# Single replacements in a nanobody against a formylmethanofuran dehydrogenase subunit E domain-containing protein

The target was a bacterial formylmethanofuran dehydrogenase subunit E domain-containing protein.

Target sequence: MSDLQQIARSTAPIVLHDELAAFLGFTPHLSYTLEDAGKFAGHLCPTVATAFEMARRALLELWADQTPERGHIKVDVASQPDSFANGPLAQVIGFVTGAAGVTGFKGIAGRFNRQNLLHFDANLTPFGSVTFTRTDTGAAVRISALGERIPGEPDMAPNMRAALSGDAEALRRFQAAWARRVKFVVEHPEQILDVQHLNPTGSRS

Starting nanobody, numbered sequentially along the chain: QVQLVESGGALVQPGGSLRLSCAASGFTVIIPYMRWYRQAPGKEREWVAGMNLVNSDISYEDSVKGRFTISRDDARNTVYLQMNSLKPEDTAVYYCNVETLRQYWGQGTQVTVSS

Computed backbone of the complex, before any changes:
């Protein structure tokens, strides 16, 4: 098992109740692993891990000691959809929370709608932040990713270039450095996430 | 009030066996994940084994795979670690960890493997 696979499997899942999944007789509780997020994104990188931990932290802040309800979360991502990290970040957050844009599930008989829950807001600051709002209570939290706090790996770029040219030892060194960065995110999310509680009108309290 | 209680740590000879228990109480939500960590003197805490309590998936760190077995008692919110073929390098304080949306830790139980 690779270092990255071990990190993915040793990271605790996020569990949510999902009233749609329960209604359709699939399961009342959905368990999302970091491995699932990696499969969904097509790769496991520091951004995918950060998005996963942002979702976990937001659910903790909004539900505390209760099981979160999937699909009851509005997600507002700072800046444009095509800004460097926003694509994979928003995809993973939407995967976990059920928040979707216009292409989301339309619901059944006016219930279980997933549309219009995920947005990109150019006016939202700071860059790298996501605002999570419970749709039932209006409670909101803003979580900012401080990716610069992940310890640097100065040999990672040279090793990546050598690996792409066929150097098997450089490939192993690159993969080890890559895994160390992902590991830091899932083991020390508190060092890279800033949390700001908001009141229901979106102003700071 | 949330509590995690480990038990079963002891002094044992190389090649011996121990069974650790971690009993969880006071949780008001589904416990999605229980895992074991260990910390040897002068070393960082390391993950040993974990169980997803929602889908029953189990994972082990490579050095314990085939020797250690994680299991659960569905009725008691208790997770076990059966440790067989113990080696001196398994000497550590073993910690139970439960992670919901936040982490909870037990106080640890000492395992010593020595002649």

All structures and outcomes were computed predictions, and none was confirmed by experiment.

## R102K

The starting nanobody served as the first template. Its CDR3 residue Arg102, which lay against target Leu60, was replaced by lysine. The variant was predicted to bind worse and was set aside. It could not be placed reliably on the target, but since lysine retained the positive charge, the reach or shape of arginine probably mattered.

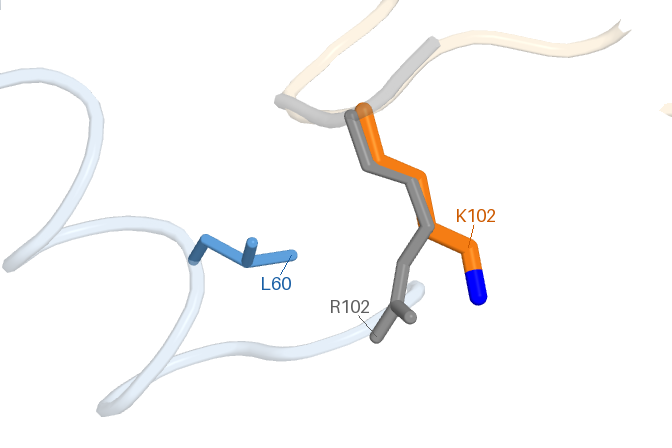
R102K beside target Leu60, with the old side chain in gray, the new one in orange and the target in blue. Throughout, dashed lines are the polar contacts of just the one model drawn; the text counts only contacts that most of the models share.

## L101W

Leu101 in CDR3, nestled among target Leu59, Leu60 and Pro68, was changed to tryptophan. The calculation strongly disfavored this variant. No dependable binding geometry emerged, which suggested that this nonpolar patch suited the size and shape of leucine and could not readily accommodate a broad, rigid ring.

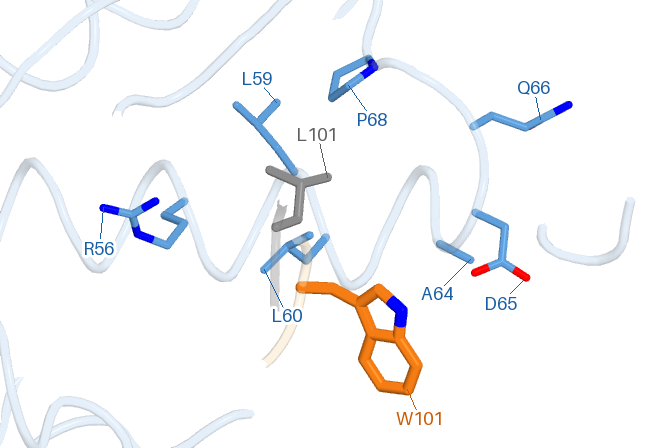
L101W among target residues including Leu59, Leu60 and Pro68.

## N55S

Serine replaced Asn55, a CDR2 residue without a persistent target contact. The variant was a far better predicted binder and became the template. Ser55 had no regular partner either. Elsewhere, binder Val29, Ile30 and Tyr33 gained contacts with target Thr67, Val15 and Thr11, respectively, while framework Trp47 left target Gln6 and Ser10. The smaller residue may have let the loops settle differently, although no direct contact explained the gain.

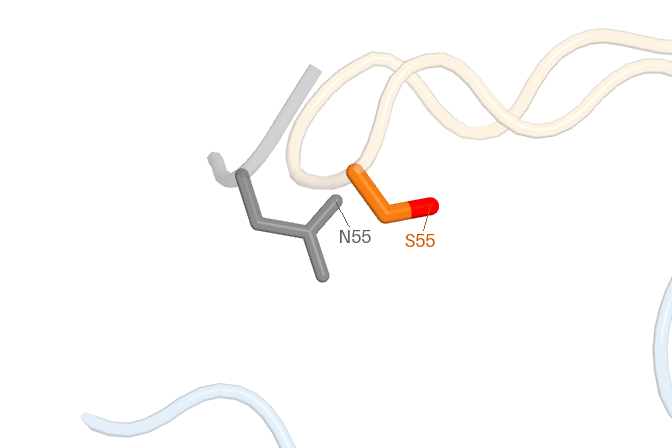
N55S, with no target residue near enough to be drawn.

## T100V

Thr100 in CDR3, which only grazed target Arg56, was exchanged for valine, putting a methyl group in place of a hydroxyl. Predicted binding was far worse, and no convincing complex was obtained. So marginal a contact did not explain the loss; the hydroxyl may instead have supported the conformation of the loop.

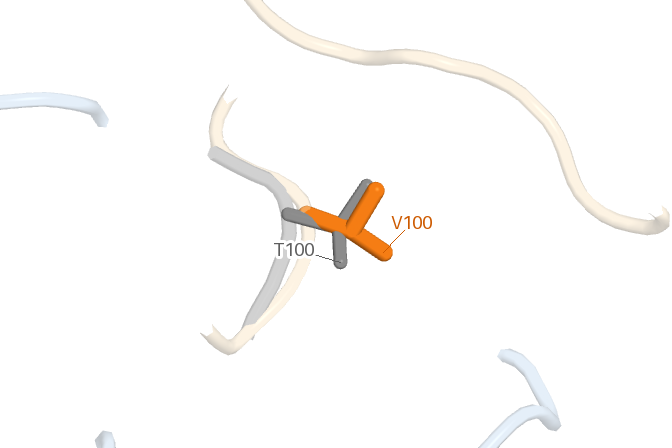
T100V, with no target residue within drawing distance.

## V54I

Val54 in CDR2 rested on target Ser31 and was lengthened to isoleucine. The variant was predicted to bind about as well as the template, which kept valine. Ile54 met the same serine, while binder Val29 and Ile30 lost their respective contacts with target Thr67 and Val15. The added carbon apparently found no useful surface to cover.

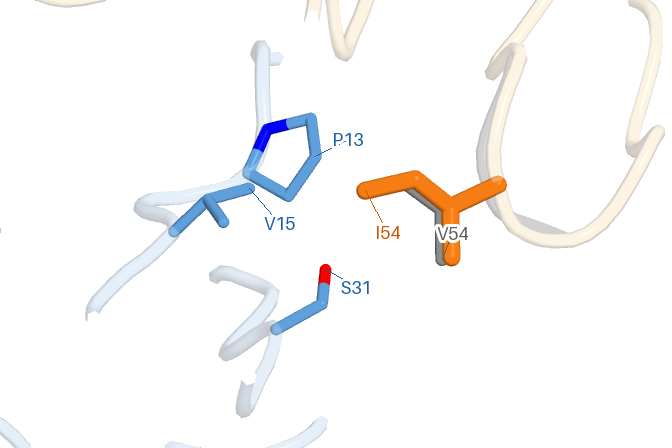
V54I with target Pro13, Val15 and Ser31.

## N52D

Aspartate replaced Asn52 of CDR2, which in the template leaned on target Pro13. This produced a far poorer predicted binder. Asp52 still touched the proline, so the contacts alone gave no explanation. Because the side chains are similar in shape, a plausible cause was the cost of placing a negative charge against a nonpolar ring.

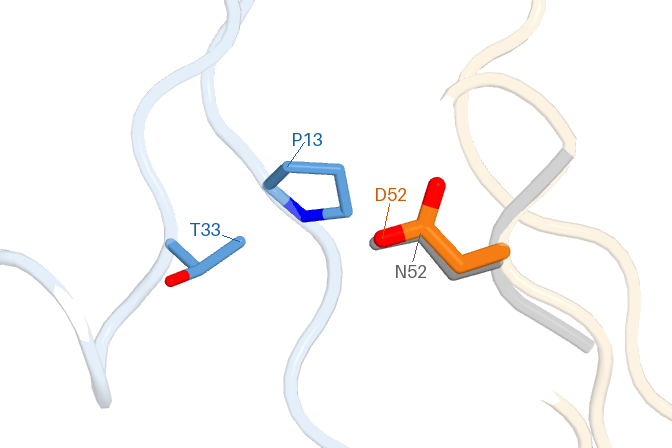
N52D near target Pro13 and Thr33.

## I58T

Ile58 in CDR2 had no lasting contact with the target and was changed to threonine. The calculation favored the replacement, making N55S+I58T the template. Thr58 only brushed target Arg9, but the neighboring binder residue Asp57 now lay against that arginine. A smaller, more polar side chain may have helped this stretch of the nanobody approach the target helix.

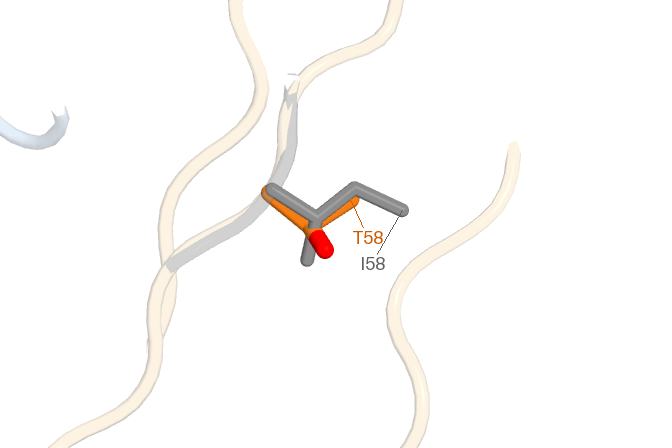
I58T, with no target residue close enough to appear.

## R35Y

Arg35 in CDR1, hydrogen-bonded to the backbone of target Ser10, was replaced by tyrosine. The variant was predicted to bind far worse. Tyr35 nevertheless bonded to the backbone of both Ser10 and Ala12 of the target, so hydrogen bonding alone did not account for the result. Arginine's charge and flexibility may have suited the backbone carbonyls better than a stiff aromatic ring.

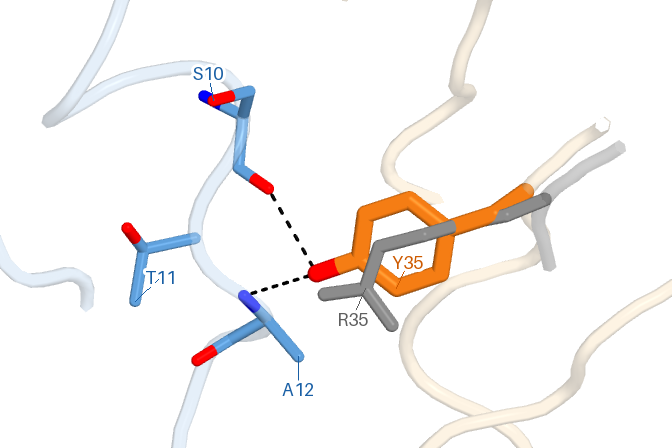
R35Y alongside target Ser10, Thr11 and Ala12.

## E99Y

Glu99 in CDR3 touched target Ala12 and formed a salt bridge with target Arg56. Tyrosine in its place was heavily disfavored by the calculation. Tyr99 contacted both residues and hydrogen-bonded to the arginine, but this neutral bond was probably a poor substitute for the charge pair. The interface also shifted: binder Trp47 regained target Gln6 and Ser10, whereas CDR1 lost contacts with target Ser10, Pro13 and Thr67.

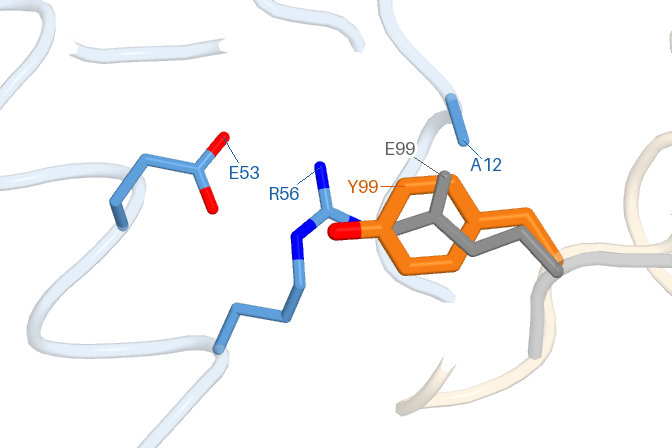
E99Y with target Ala12, Glu53 and Arg56.

## I30Y

Tyrosine was next introduced at Ile30, a CDR1 residue that sat against target His29. The result was a much poorer predicted binder. Tyr30 lost the histidine and merely skimmed target Val15 and Thr67, while binder Val29 and Asp57 parted from target Thr67 and Arg9, respectively. The larger ring seemed unable to occupy the space that isoleucine had used.

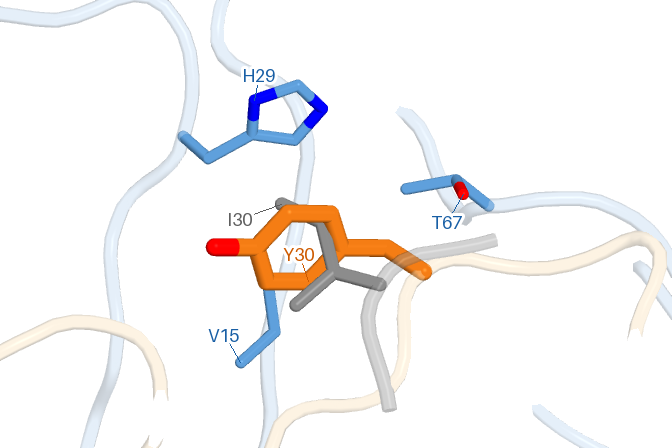
I30Y near target Val15, His29 and Thr67.

## T58S

Thr58 of CDR2, in light contact with target Arg9, was trimmed to serine. Predicted binding was essentially unchanged, and threonine stayed in the template. Ser58 made a backbone hydrogen bond with the arginine, without evident benefit. The threonine methyl group thus appeared dispensable, with either small hydroxyl-bearing residue suiting the position.

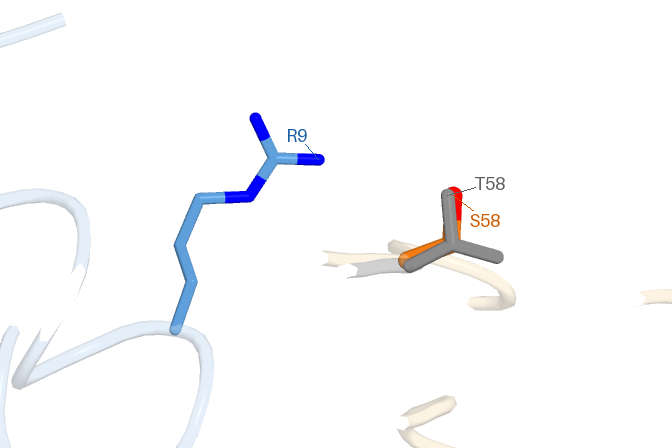
T58S beside target Arg9.

## Y104I

Tyr104 in CDR3, which formed a hydrogen bond with target Asp65 in the template, was changed to isoleucine. The variant was predicted to bind much worse, and its position on the target was uncertain. An isoleucine side chain cannot donate a hydrogen bond, so loss of the link to the aspartate was a likely contributor.

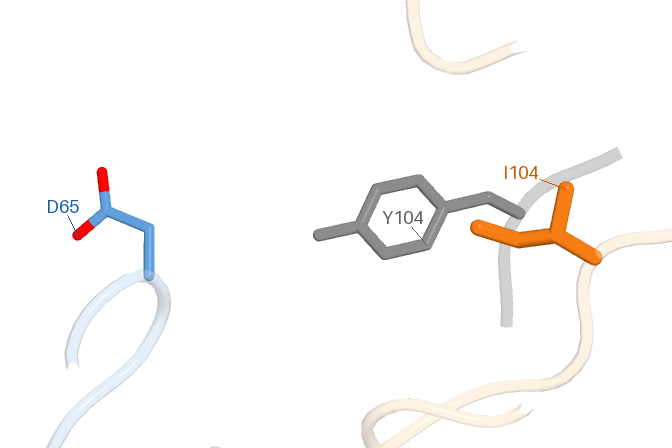
Y104I beside target Asp65.

## L101G

Glycine replaced Leu101, removing the CDR3 side chain that covered target Leu59, Leu60 and Pro68. The calculation disfavored this by a wide margin. Gly101 made only glancing contact with target Arg56 and Leu60. Among wider rearrangements, binder Asn52 and Asp57 lost target Pro13 and Arg9, respectively, and binder Trp47 returned to target Gln6 and Ser10. Together with L101W, this suggested that the patch needed a nonpolar side chain of intermediate size.

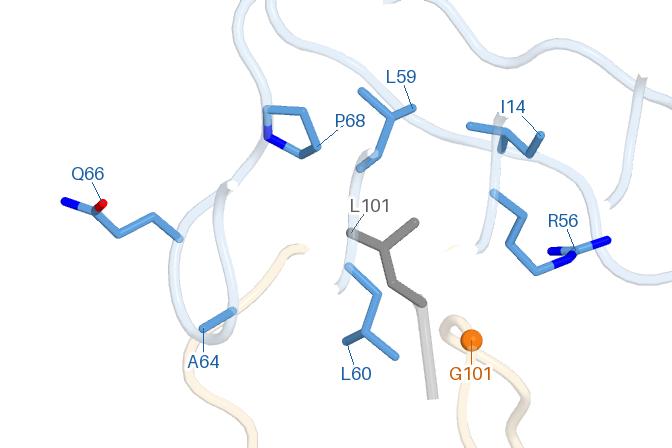
L101G among target residues including Arg56, Leu59, Leu60 and Pro68.

## R102V

In the template, CDR3 Arg102 now formed a salt bridge with target Asp65 as well as touching target Leu60. Replacing it with valine gave a far poorer predicted binder, for which no reliable complex was found. As lysine had also been disfavored, the position probably depended on arginine's combination of length, charge and a flat hydrogen-bonding tip.

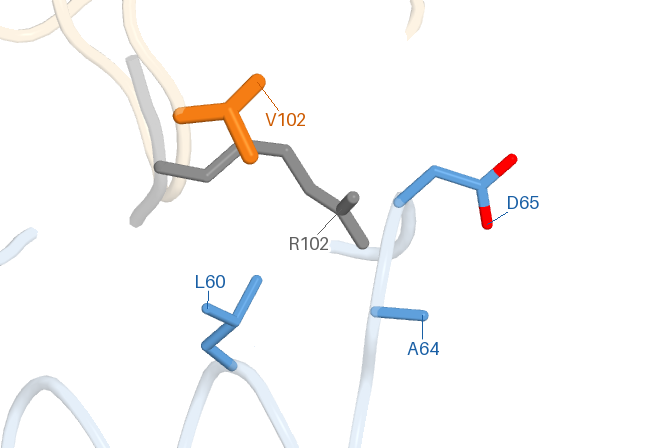
R102V with target Leu60, Ala64 and Asp65.

## Y104H

Histidine, a smaller polar aromatic residue, replaced Tyr104, the CDR3 hydrogen-bond partner of target Asp65. This variant was strongly disfavored by the calculation and had no well-defined placement. Histidine can donate a hydrogen bond but has a shorter reach, so both replacements at this position were consistent with a need for the precisely placed tyrosine hydroxyl.

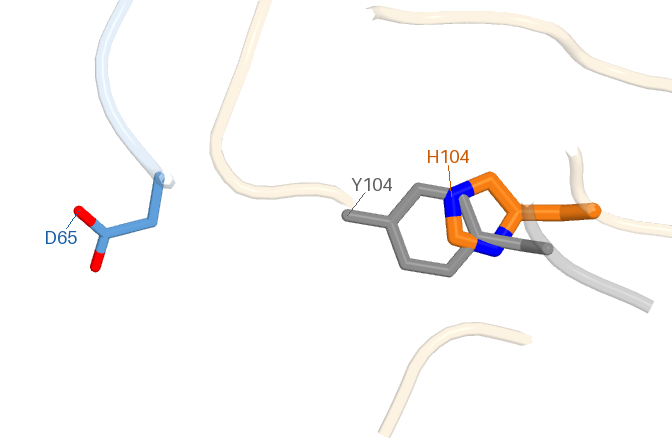
Y104H beside target Asp65.

## E99R

Glu99 of CDR3, lying on target Ala12 and paired with target Arg56, was changed to arginine. The variant was predicted to bind far worse. No trustworthy bound structure resulted, but the charge reversal would have set two arginines close together. Both this and E99Y pointed to a preference for negative charge here.

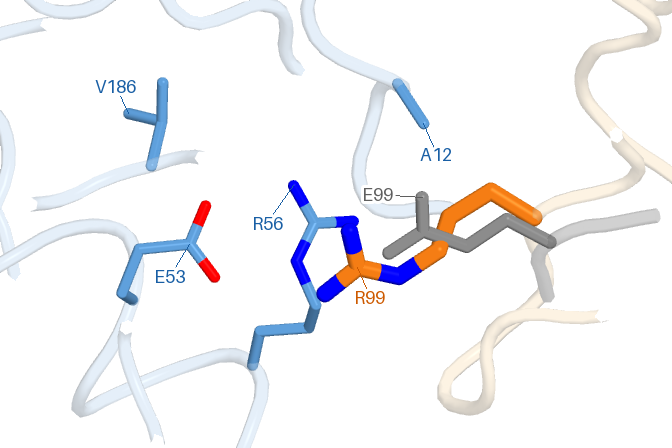
E99R with target Ala12, Glu53, Arg56 and Val186.

## Y33Q

Tyr33 in CDR1 hydrogen-bonded to the backbone of target Arg9 and stretched across target Ser10, Thr11, Ala12 and Pro13. Glutamine in its place made a much poorer predicted binder, whose orientation on the target remained unresolved. A polar amide was probably ill suited to covering the largely nonpolar alanine and proline surface.

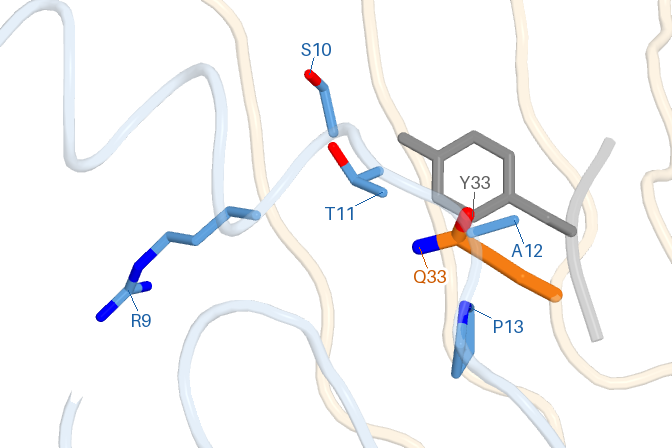
Y33Q along the target segment from Arg9 to Pro13.

## Y33M

The same Tyr33, bonded to the target backbone at Arg9 and spanning target Ser10 to Pro13, was replaced by methionine. The variant was predicted to bind better and became the template. Met33 kept target Ser10, Ala12 and Pro13, giving up Thr11 and the hydrogen bond. In the framework, Trp47 met target Ser10 and Lys65 hydrogen-bonded to target Gln6, although binder Asp57 lost a salt bridge with target Arg9. Set against Y33Q, this suggested that nonpolar coverage mattered more than the hydroxyl, and that a flexible chain let the framework draw closer.

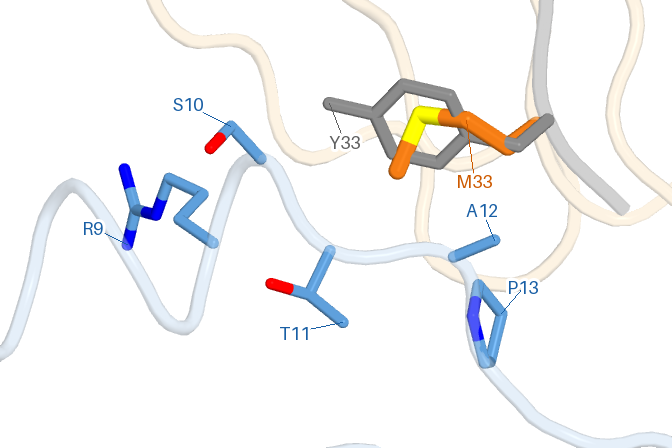
Y33M with target Arg9, Ser10, Thr11, Ala12 and Pro13.

## Y33M+N55S+I58T

The best design overall carried Y33M+N55S+I58T. It was a far better predicted binder than the starting nanobody, and its interface was modelled with confidence.

Final sequence: QVQLVESGGALVQPGGSLRLSCAASGFTVIIPMMRWYRQAPGKEREWVAGMNLVSSDTSYEDSVKGRFTISRDDARNTVYLQMNSLKPEDTAVYYCNVETLRQYWGQGTQVTVSS

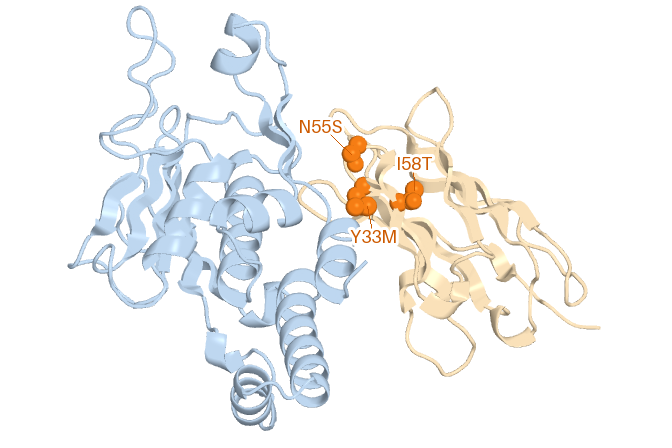
The final complex, with the target in pale blue, the binder in pale orange and the Y33M+N55S+I58T side chains as orange spheres.

The predictions favored a CDR3 matched closely to the target in charge and shape: acidic Glu99 opposite target Arg56, medium-sized Leu101 on target Leu59, Leu60 and Pro68, and both Arg102 and Tyr104 reaching target Asp65. Along the target segment from Ser10 to Pro13, they favored a binder with nonpolar Met33, Arg35 bonded to the backbone, and neutral Asn52. Aliphatic Ile30 was preferred against target His29. Small polar residues were favored at binder positions 55 and 58 despite little direct contact, and threonine was preferred to valine at 100.

The changes to avoid in the binder, according to the calculation, were bulky aromatic rings at 30, 35, 99 and 101, glycine at 101, glutamine at 33, negative charge at 52 and positive charge at 99. Even the conservative R102K and Y104H were predicted to weaken binding, so chemical resemblance alone was a poor guide at this interface.